# Mutating a minibinder against a Haloferax CheW-like protein

The target is a CheW-like domain-containing protein from Haloferax.

Target sequence: MSLTDAPDGALAEPTQVLEFELGEERYCVVLDAVTEIIDRKSARSLPDTPPHVVGAMDYRGATTMLVDTASLLGVGSNPDASRVVVFDAADEDATVFGWLVDEVDRVTEVDPETVDDAPFGDELTRGIVRTDDGLVVWVDPPVDA

Starting minibinder: NQEEKEKKLYEIMKKFFEIMEEKIEKYGLNEEEVDKILEEFYDEFLEEAGDEKEAKQYIRVMKFFLRRAKKKLNQ

Predicted structure:
């Protein structure tokens, strides 16, 4: 019966997340996926980019693909947002993505008992987090283009 | 207490998602009907929370997932 048990880390362990905002809506993403939070610099257009990519910027000698996060999540569009959440690449050959967000709020810890499953079979979200300040939508980090 | 209030608010939201999942599967989404349902649930959230700000937070999350579900249906 042990094969039906979830991993101890998935069930028992609180998870650190980065909270951010798109408009008036609050979101979070697992902190372990985040490399850095930076201010947006000038972006250049690139041909044949993955969906919702608005351009690229150079950061620390590498190219970071800028994503219109509101567009990705289907809640609007703000390609001129001033903050960038930079993610770890999935492997050394994978694209580095940066999510354009309106604000980055804080790092918090999420207990599994405060998380409700995402409704409607939504594949971009891990769930809904209940916090002292209200609800936060927990989204999955980018995995590739 | 506060924990009991939050559990009740969560159950209201869960009820909303269950109702809407059934409707989406069988009929799709009618925007005027959805607006009426959202207004009824807002009244229920406001009554239980006693705070407009908190009630609106639940509505925003419900609308977020509805917008995503609508896009899938309109493909």
């Amino acid at each position: 019966m042990s094969l039906t048990d979830a991993p101890d880390g998935a069930l028992a362990e609180p998870t650190q997340v980065l909270e951010f905002e798109l408009g008036e809506e609050r979101y979070c993403v697992v902190l372990d996926a985040v490399t850095e939070i930076i201010d947006r610099k000038s972006a250049r257009s690139l041909p044949d980019t993955p969906p919702h990519v608005v351009g690229a910027m150079d950061y620390r000698g590498a190219t970071t693909m800028l994503v219109d996060t509101a567009s990705l999540l289907g809640v609007g569009s703000n390609p001129d947002a001033s903050r960038v959440v930079v993610f770890d690449a999935a492997d050394e050959d994978a694209t580095v993505f940066g999510w354009l967000v309106d604000e980055v709020d804080r790092v918090t810890e999420v207990d599994p008992e405060t998380v409700d499953d995402a409704p409607f079979g939504d594949e971009l979200t891990r769930g809904i987090v209940r916090t002292d300040d209200g609800l936060v939508v927990w989204v999955d980090p980018p995995v590739d283009a | 207490n506060q924990e009991e209030k939050e559990k009740k608010l969560y159950e209201i939201m869960k009820k909303f998602f269950e109702i809407m999942e059934e409707k989406i599967e069988k009929y799709g989404l009618n925007e005027e009907e959805v607006d009426k349902i959202l207004e009824e649930f807002y009244d229920e959230f406001l009554e239980e929370a006693g705070d407009e700000k908190e009630a609106k937070q639940y509505i925003r999350v419900m609308k977020f997932f509805l917008r995503r579900a609508k896009k899938k249906l309109n493909q």

All structures and binding outcomes described here are computed predictions, and none has been measured in an experiment.

## Tyr58Leu and Phe65Leu

The predicted interaction made by this mutant loses a great deal of strength against the starting design, which remains the incumbent, the best design so far.

Both positions lie on binder helix 3. Tyr58 rests on target Leu135, while Phe65 sits among target Ala118, Pro119, Phe120, Asp122, Thr125, Ile128 and Val137. Leucine may be too small to replace these rings, but the mutant cannot be placed reliably on the target, so its contacts are unknown.

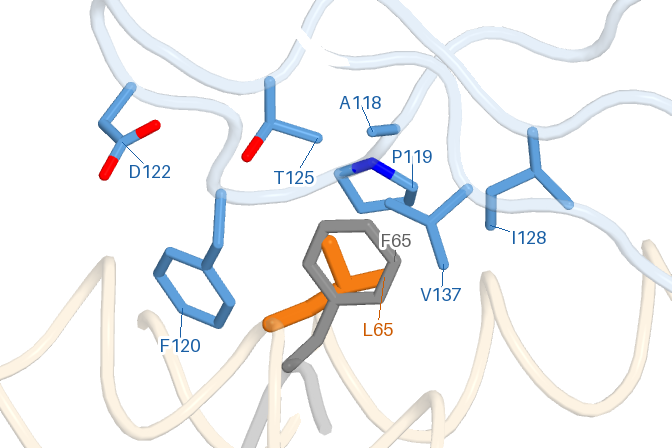
Phe65Leu is shown among target residues including Phe120, Ile128 and Val137, with the old side chain gray, the new one orange and the target blue. In every panel, a dashed line is a polar contact in that particular model; some don't hold up in repeat predictions, and the text doesn't count them.

## Met13Ile

The takeaway for Met13Ile is that predicted binding deteriorates, so methionine stays.

On binder helix 1, Met13 reaches target Ile128 and Leu135, whereas isoleucine reaches only Leu135. Binder Phe65 also loses touch with target Pro119 and Asp122. A long, flexible side chain seems to suit this hydrophobic strand surface better than a shorter, branched one.

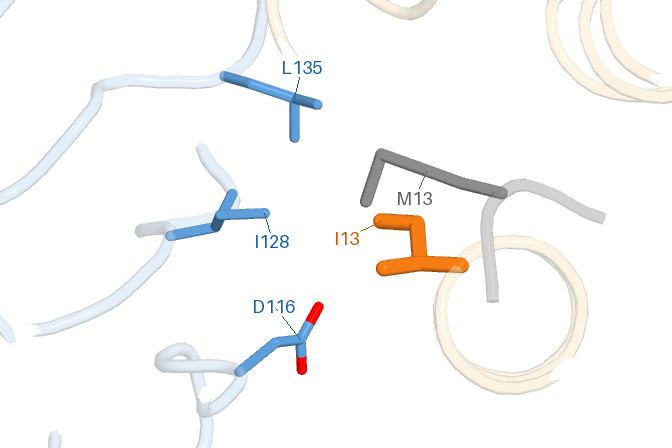
Met13Ile is shown with target Asp116, Ile128 and Leu135.

## Tyr58Ser

The verdict on Tyr58Ser is reduced predicted binding, and the incumbent stands.

Tyrosine lies against target Leu135, which the small, polar serine only grazes. Binder Phe17 and Met20 also lose their respective contacts with target Ile128 and Phe120. Position 58 probably needs enough bulk to cover the leucine.

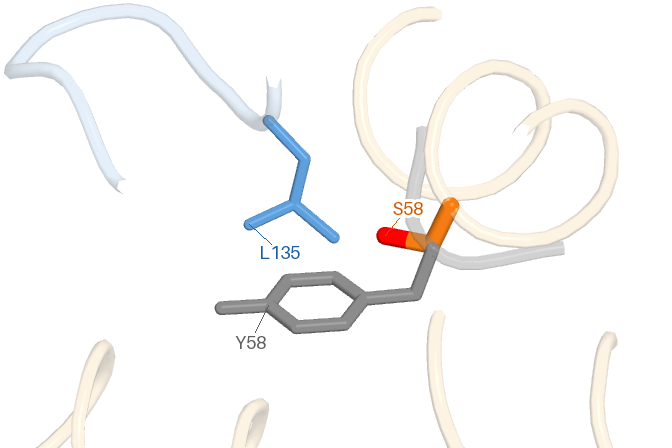
Tyr58Ser is shown beside target Leu135.

## Met13Ile and Met20Tyr

Once these helix 1 mutations are made, the modelled interaction is undermined, and neither is kept.

Ile13 meets target Pro119 instead of Ile128 and Leu135. Tyr20 finds no lasting contact, whereas Met20 touches target Phe120. The binder sits differently, and its Ile24 also leaves Phe120. Since Met13Ile is unfavorable alone, the tyrosine's share of the loss is uncertain.

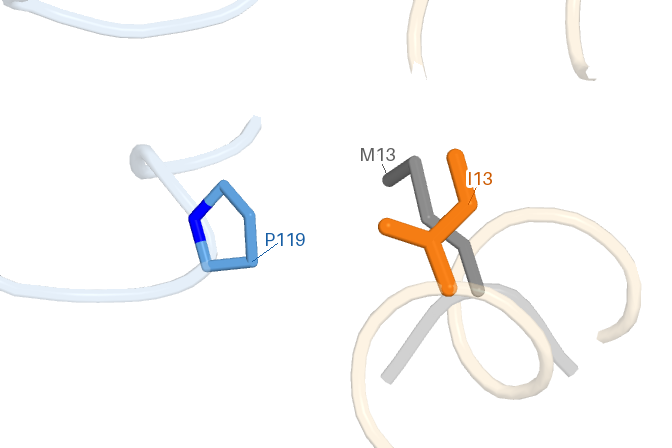
Met13Ile is shown near target Pro119, with the old binder laid onto the new pose.

## Leu66Ile and Arg68Gln

This mutant is predicted to bind about as tightly as the incumbent, which is retained.

On helix 3, Ile66 touches target Phe120 as leucine does. Gln68 gives up arginine's salt bridge to target Asp122 and its contact with Leu124, yet still lies against Asp122 and hydrogen bonds to the backbone of target Leu73. The salt bridge therefore looks dispensable here, although new contacts elsewhere may compensate.

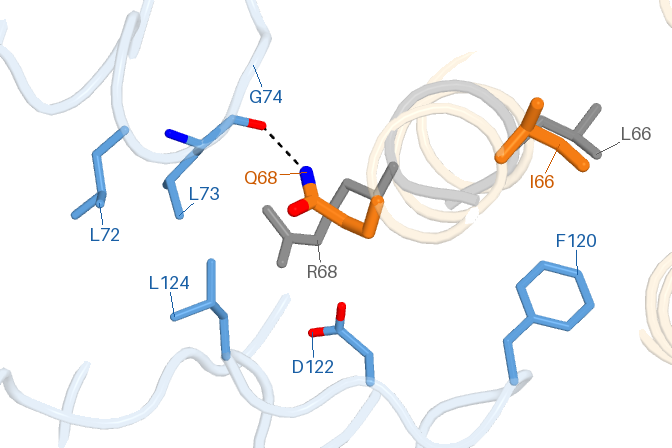
Arg68Gln and Leu66Ile are shown with target Leu73, Phe120, Asp122 and Leu124.

## Phe65His

The computed interaction made by Phe65His loses strength against the incumbent, so phenylalanine stays.

Histidine keeps contact with target Pro119, Phe120, Thr125 and Ile128, but no longer reaches Ala118, Asp122 or Val137. Its smaller, more polar ring probably fills this largely hydrophobic pocket less well, suggesting that aromatic character alone is insufficient.

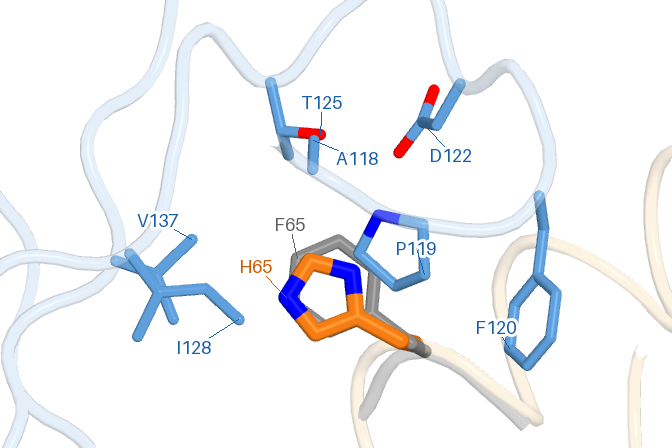
Phe65His is shown among target Ala118, Pro119, Phe120, Asp122, Thr125, Ile128 and Val137.

## Arg68Met

The takeaway for Arg68Met is that predicted binding deteriorates sharply, and the mutation is dropped.

Methionine only brushes target Leu73 and Phe120. It loses the hydrogen bond to the Leu73 backbone, the salt bridge to Asp122, and the packing against Asp122 and Leu124. Glutamine, also uncharged, keeps that hydrogen bond and is tolerated alongside Leu66Ile. The comparison suggests that a hydrogen bond donor matters more here than a positive charge.

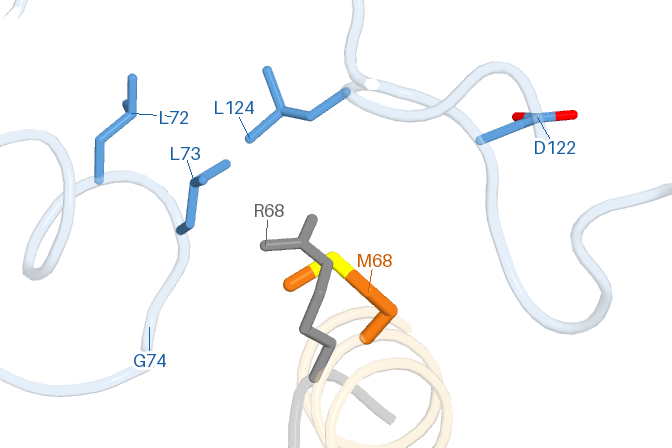
Arg68Met is shown with target Leu73, Asp122 and Leu124.

## Lys53His and Lys71Met

The verdict on this pair is improved predicted binding, and the mutant becomes the incumbent.

Both positions are on helix 3. Neither residue at 53 holds a contact with the target. At 71, lysine scarcely reaches target Gly74, while methionine settles against it. Glycine leaves the loop backbone accessible, which may suit a flexible nonpolar neighbor. This is a plausible source of the gain, but neither mutation is tested alone.

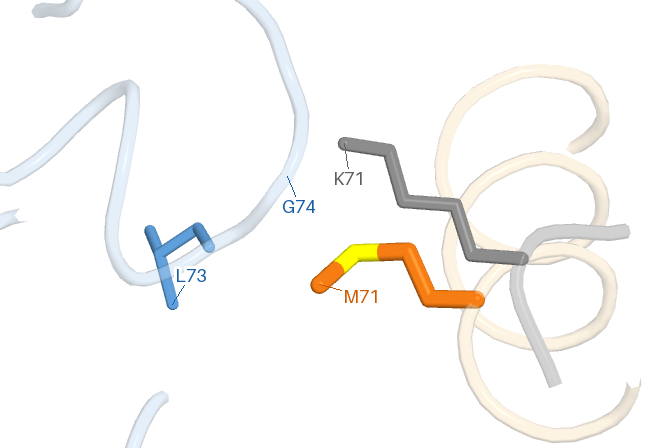
Lys71Met is shown beside target Leu73 and Gly74.

## Glu21Gln and Glu25Ile

Once these mutations are made in binder helix 1, the predicted interaction is undermined, so both glutamates stay.

Gln21 preserves the contact with target Phe120 and adds a hydrogen bond to its backbone. Binder position 25 has no stable target contact before or after. The contacts do not explain the loss, and an added hydrogen bond evidently does not guarantee a better design.

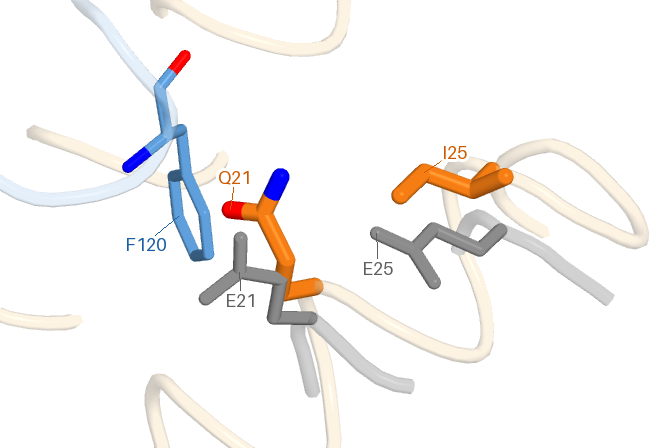
Glu21Gln and Glu25Ile are shown with target Phe120.

## Arg67Leu and Ala69Val

This mutant is expected to bind less tightly than the incumbent and is set aside.

The helix 3 positions keep their partners, target Val75 for 67 and target Phe120 for 69. However, binder Lys72 loses its hydrogen bond to the backbone of target Gly121. Valine is bulkier and less favorable in a helix than alanine and might disturb the fit against this loop, though removing the arginine could also matter.

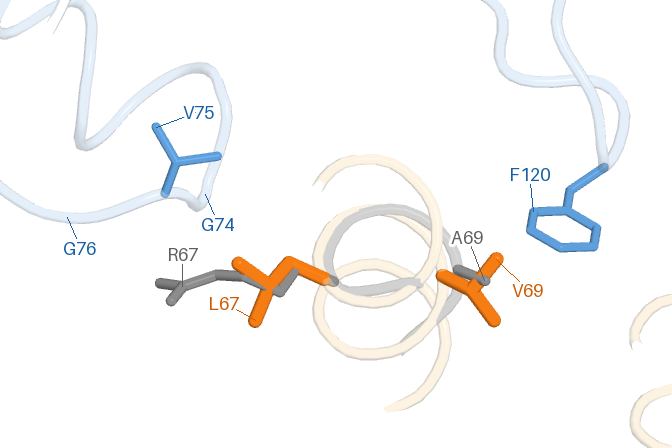
Arg67Leu and Ala69Val are shown with target Gly74, Val75, Gly76 and Phe120.

## Lys14Met

The predicted interaction made by Lys14Met gains strength over the incumbent, and the mutation joins Lys53His and Lys71Met.

Lys14, on helix 1, has no settled partner, whereas methionine lies against target Asp116. Binder Gln57 also gains a hydrogen bond to the backbone of target Leu135, while Phe65 loses target Ala118. Although lysine might seem the natural partner for aspartate, close packing appears more useful here than a charge that forms no salt bridge.

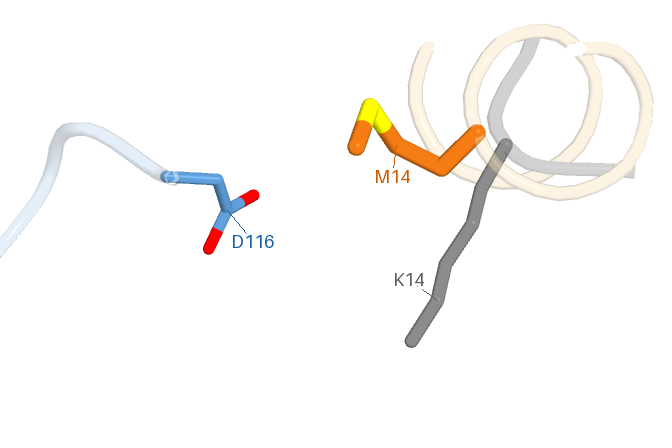
Lys14Met is shown beside target Asp116.

## Tyr10His and Met13Phe

The takeaway for this helix 1 pair is that modelled binding deteriorates, leaving the incumbent in place.

His10 keeps tyrosine's hydrogen bond to target Asp116 and its contact with Arg130, and adds packing against Asp116. Phe13 touches target Ile128 and Leu135 as methionine does. The losses lie nearby: binder Phe17 leaves Ile128, and Gln57 loses its backbone hydrogen bond. The rigid ring at 13 may displace its neighbors.

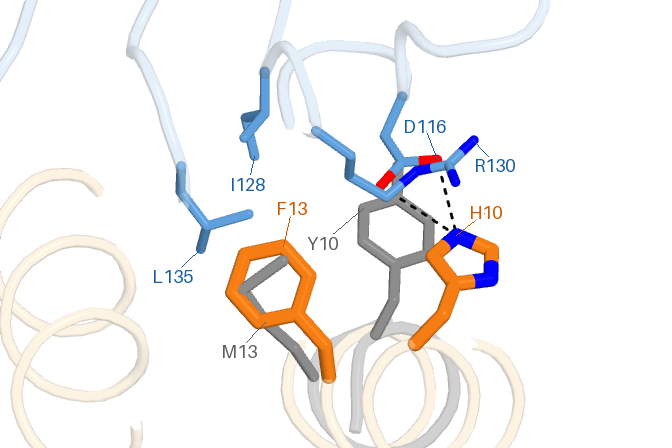
Tyr10His and Met13Phe are shown with target Asp116, Ile128, Arg130 and Leu135.

## Glu6Phe and Tyr10His

The verdict on these mutations is reduced predicted binding, and the pair is discarded.

On helix 1, Glu6 only skims target Arg130, while Phe6 leans on target Asp132. His10 again holds Asp116 and Arg130. Binder Gln57 and Arg68 lose hydrogen bonds to the backbones of target Leu135 and Leu72, respectively. A nonpolar ring may be a poor match for this charged patch, but either mutation could contribute.

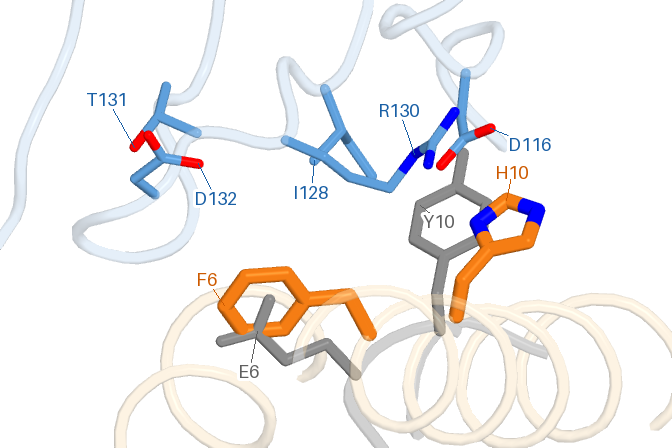
Tyr10His and Glu6Phe are shown with target Asp116, Arg130 and Asp132.

## Glu6Phe and Glu25Ile

Once this pair is introduced, the computed interaction is severely undermined, and the incumbent stands.

Phe6 now rests on target Arg130, and binder Ile25 has no stable target contact. The binder shifts, so that Tyr10 loses target Asp116 and Arg130, and Met13 loses target Leu135. The new ring contact probably cannot repay those losses. Both mutations have appeared in other unfavorable pairs, but neither is isolated.

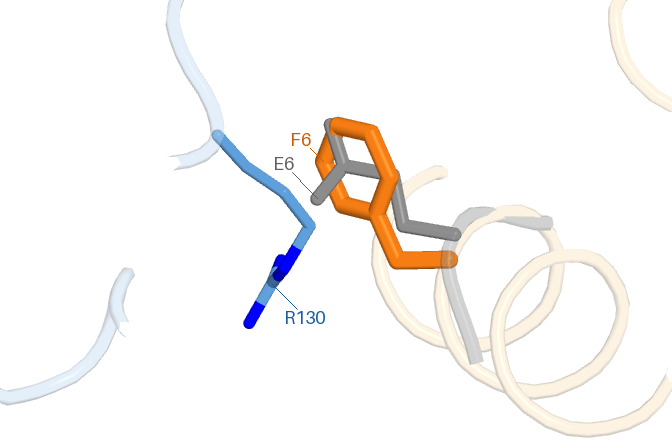
Glu6Phe is shown near target Arg130, with the old binder laid onto the new pose.

## Tyr10His

The Tyr10His mutant is predicted to bind less tightly than the incumbent and does not replace it.

Histidine preserves the hydrogen bond to target Asp116 but here lacks tyrosine's contact with target Arg130. The smaller ring may cover the arginine less dependably, since it does reach that residue in the earlier pairs.

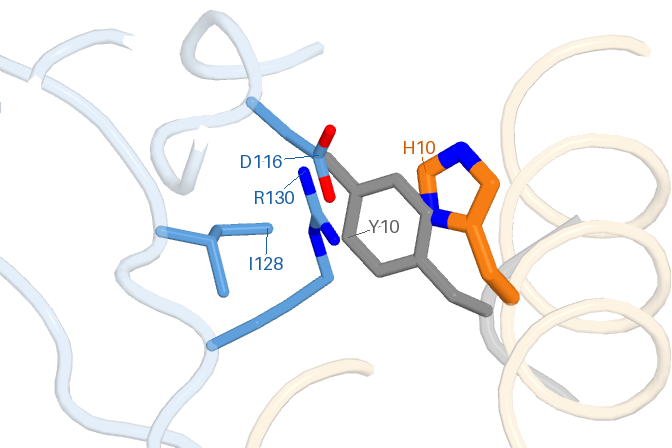
Tyr10His is shown with target Asp116, Ile128 and Arg130.

## Met13Phe

The takeaway for Met13Phe is that predicted binding deteriorates greatly, so methionine stays.

Phenylalanine still touches target Ile128 and Leu135, but binder Phe17 and Val61 both lose Ile128, and Gln57 loses its hydrogen bond to the Leu135 backbone. Together with Met13Ile, this suggests that methionine's flexibility lets it fill the space without disturbing surrounding contacts.

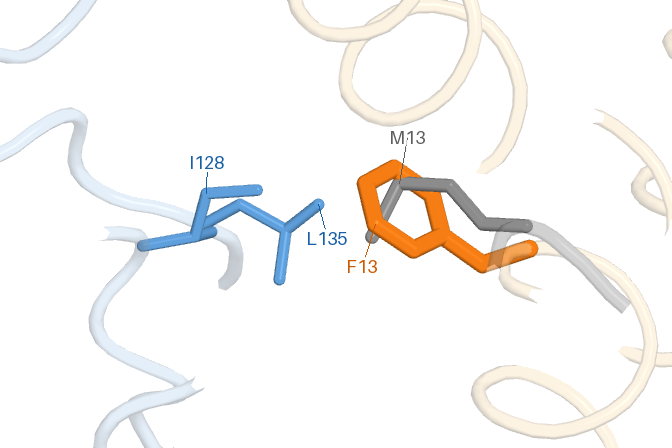
Met13Phe is shown with target Ile128 and Leu135.

## Tyr10His and Glu48Val

The verdict on this pair is improved predicted binding, and both mutations enter the incumbent.

His10 retains the hydrogen bond to target Asp116 and lies against both Asp116 and Arg130. The start of binder helix 1 also engages: Gln2 touches target Asp132, Lys5 hydrogen bonds to that residue's backbone, and Glu6 forms a salt bridge with target Arg130. These gains apparently outweigh the loss of Val61's contact with target Ile128 and Arg68's bond to target Leu72.

Position 48, on helix 2, has no lasting target contact as either residue. Because Tyr10His alone is unfavorable, Glu48Val makes the difference in this background, presumably indirectly. The contacts do not reveal how.

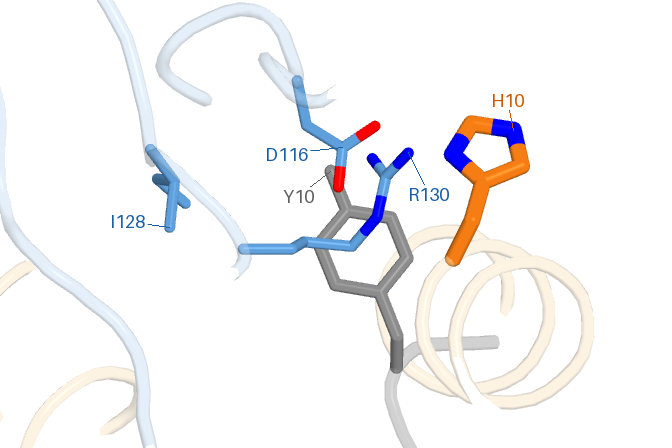
Tyr10His is shown beside target Asp116, Ile128 and Arg130.

## Glu54Asp

Once Glu54Asp is made, the predicted interaction is roughly preserved, and the incumbent keeps its glutamate.

On helix 3, Glu54 touches target Asp133 and Gly134, which the shorter aspartate no longer holds. Binder Gln2 and Lys5 also release target Asp132, and Tyr58 leaves Gly134. These contacts with the target loop seem to contribute little.

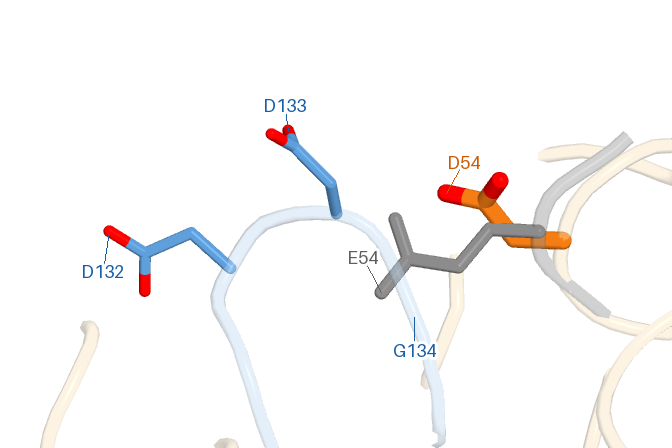
Glu54Asp is shown with target Asp132, Asp133 and Gly134.

## His10Tyr and Gln57Glu

This mutant is predicted to bind far less tightly than the incumbent and is not adopted.

The restored Tyr10 touches target Asp116 but lacks histidine's hydrogen bond to it and its contact with Arg130. On helix 3, Glu57 keeps a hydrogen bond to the backbone of target Leu135 but loses the packing against that residue. Binder Gln2 and Lys5 leave target Asp132, and Leu9 leaves Arg130. An added negative charge may be unwelcome on this acidic target, although the two mutations cannot be separated.

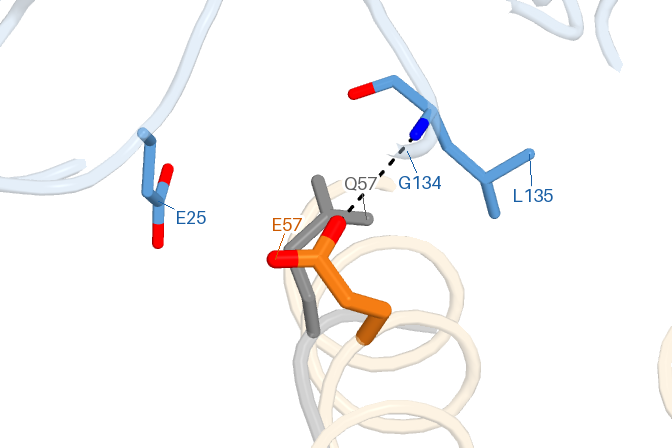
Gln57Glu is shown with target Glu25, Gly134 and Leu135.

## The design with Tyr10His, Lys14Met, Glu48Val, Lys53His and Lys71Met

The best design carries these five mutations. It is predicted to bind far better than the starting design, and its interface is modelled with confidence.

Final sequence: NQEEKEKKLHEIMMKFFEIMEEKIEKYGLNEEEVDKILEEFYDEFLEVAGDEHEAKQYIRVMKFFLRRAKMKLNQ

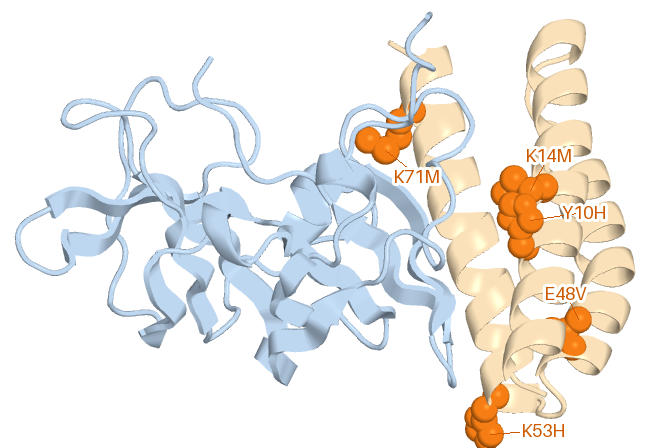
The final complex is shown with the target pale blue, the binder pale orange and the side chains that differ from the start as orange spheres.

## What the target wants from a binder

The predictions favor a hydrophobic face on binder helices 1 and 3 covering target Phe120, Ile128, Leu135 and Val137. They prefer phenylalanine in the central pocket at 65, flexible methionine at 13 and a large side chain such as tyrosine at 58. Binder Phe17, Val61 and Phe64 share this face, though no mutant tests them.

Around that core, they favor a hydrogen bond donor at 68 for the backbone of target Leu73, and methionine at 14 against target Asp116. Met71 is favored together with His53, and His10 only in combination with Val48. In the best design, binder Glu6 pairs with target Arg130, and neutral Gln57 bonds to the backbone of target Leu135.

The predictions disfavor smaller or more polar residues at 58 and 65, branched or aromatic replacements at 13, and a nonpolar side chain at 68. Phenylalanine at 6, isoleucine at 25 and glutamate at 57 also look best avoided, although that evidence comes only from paired mutations.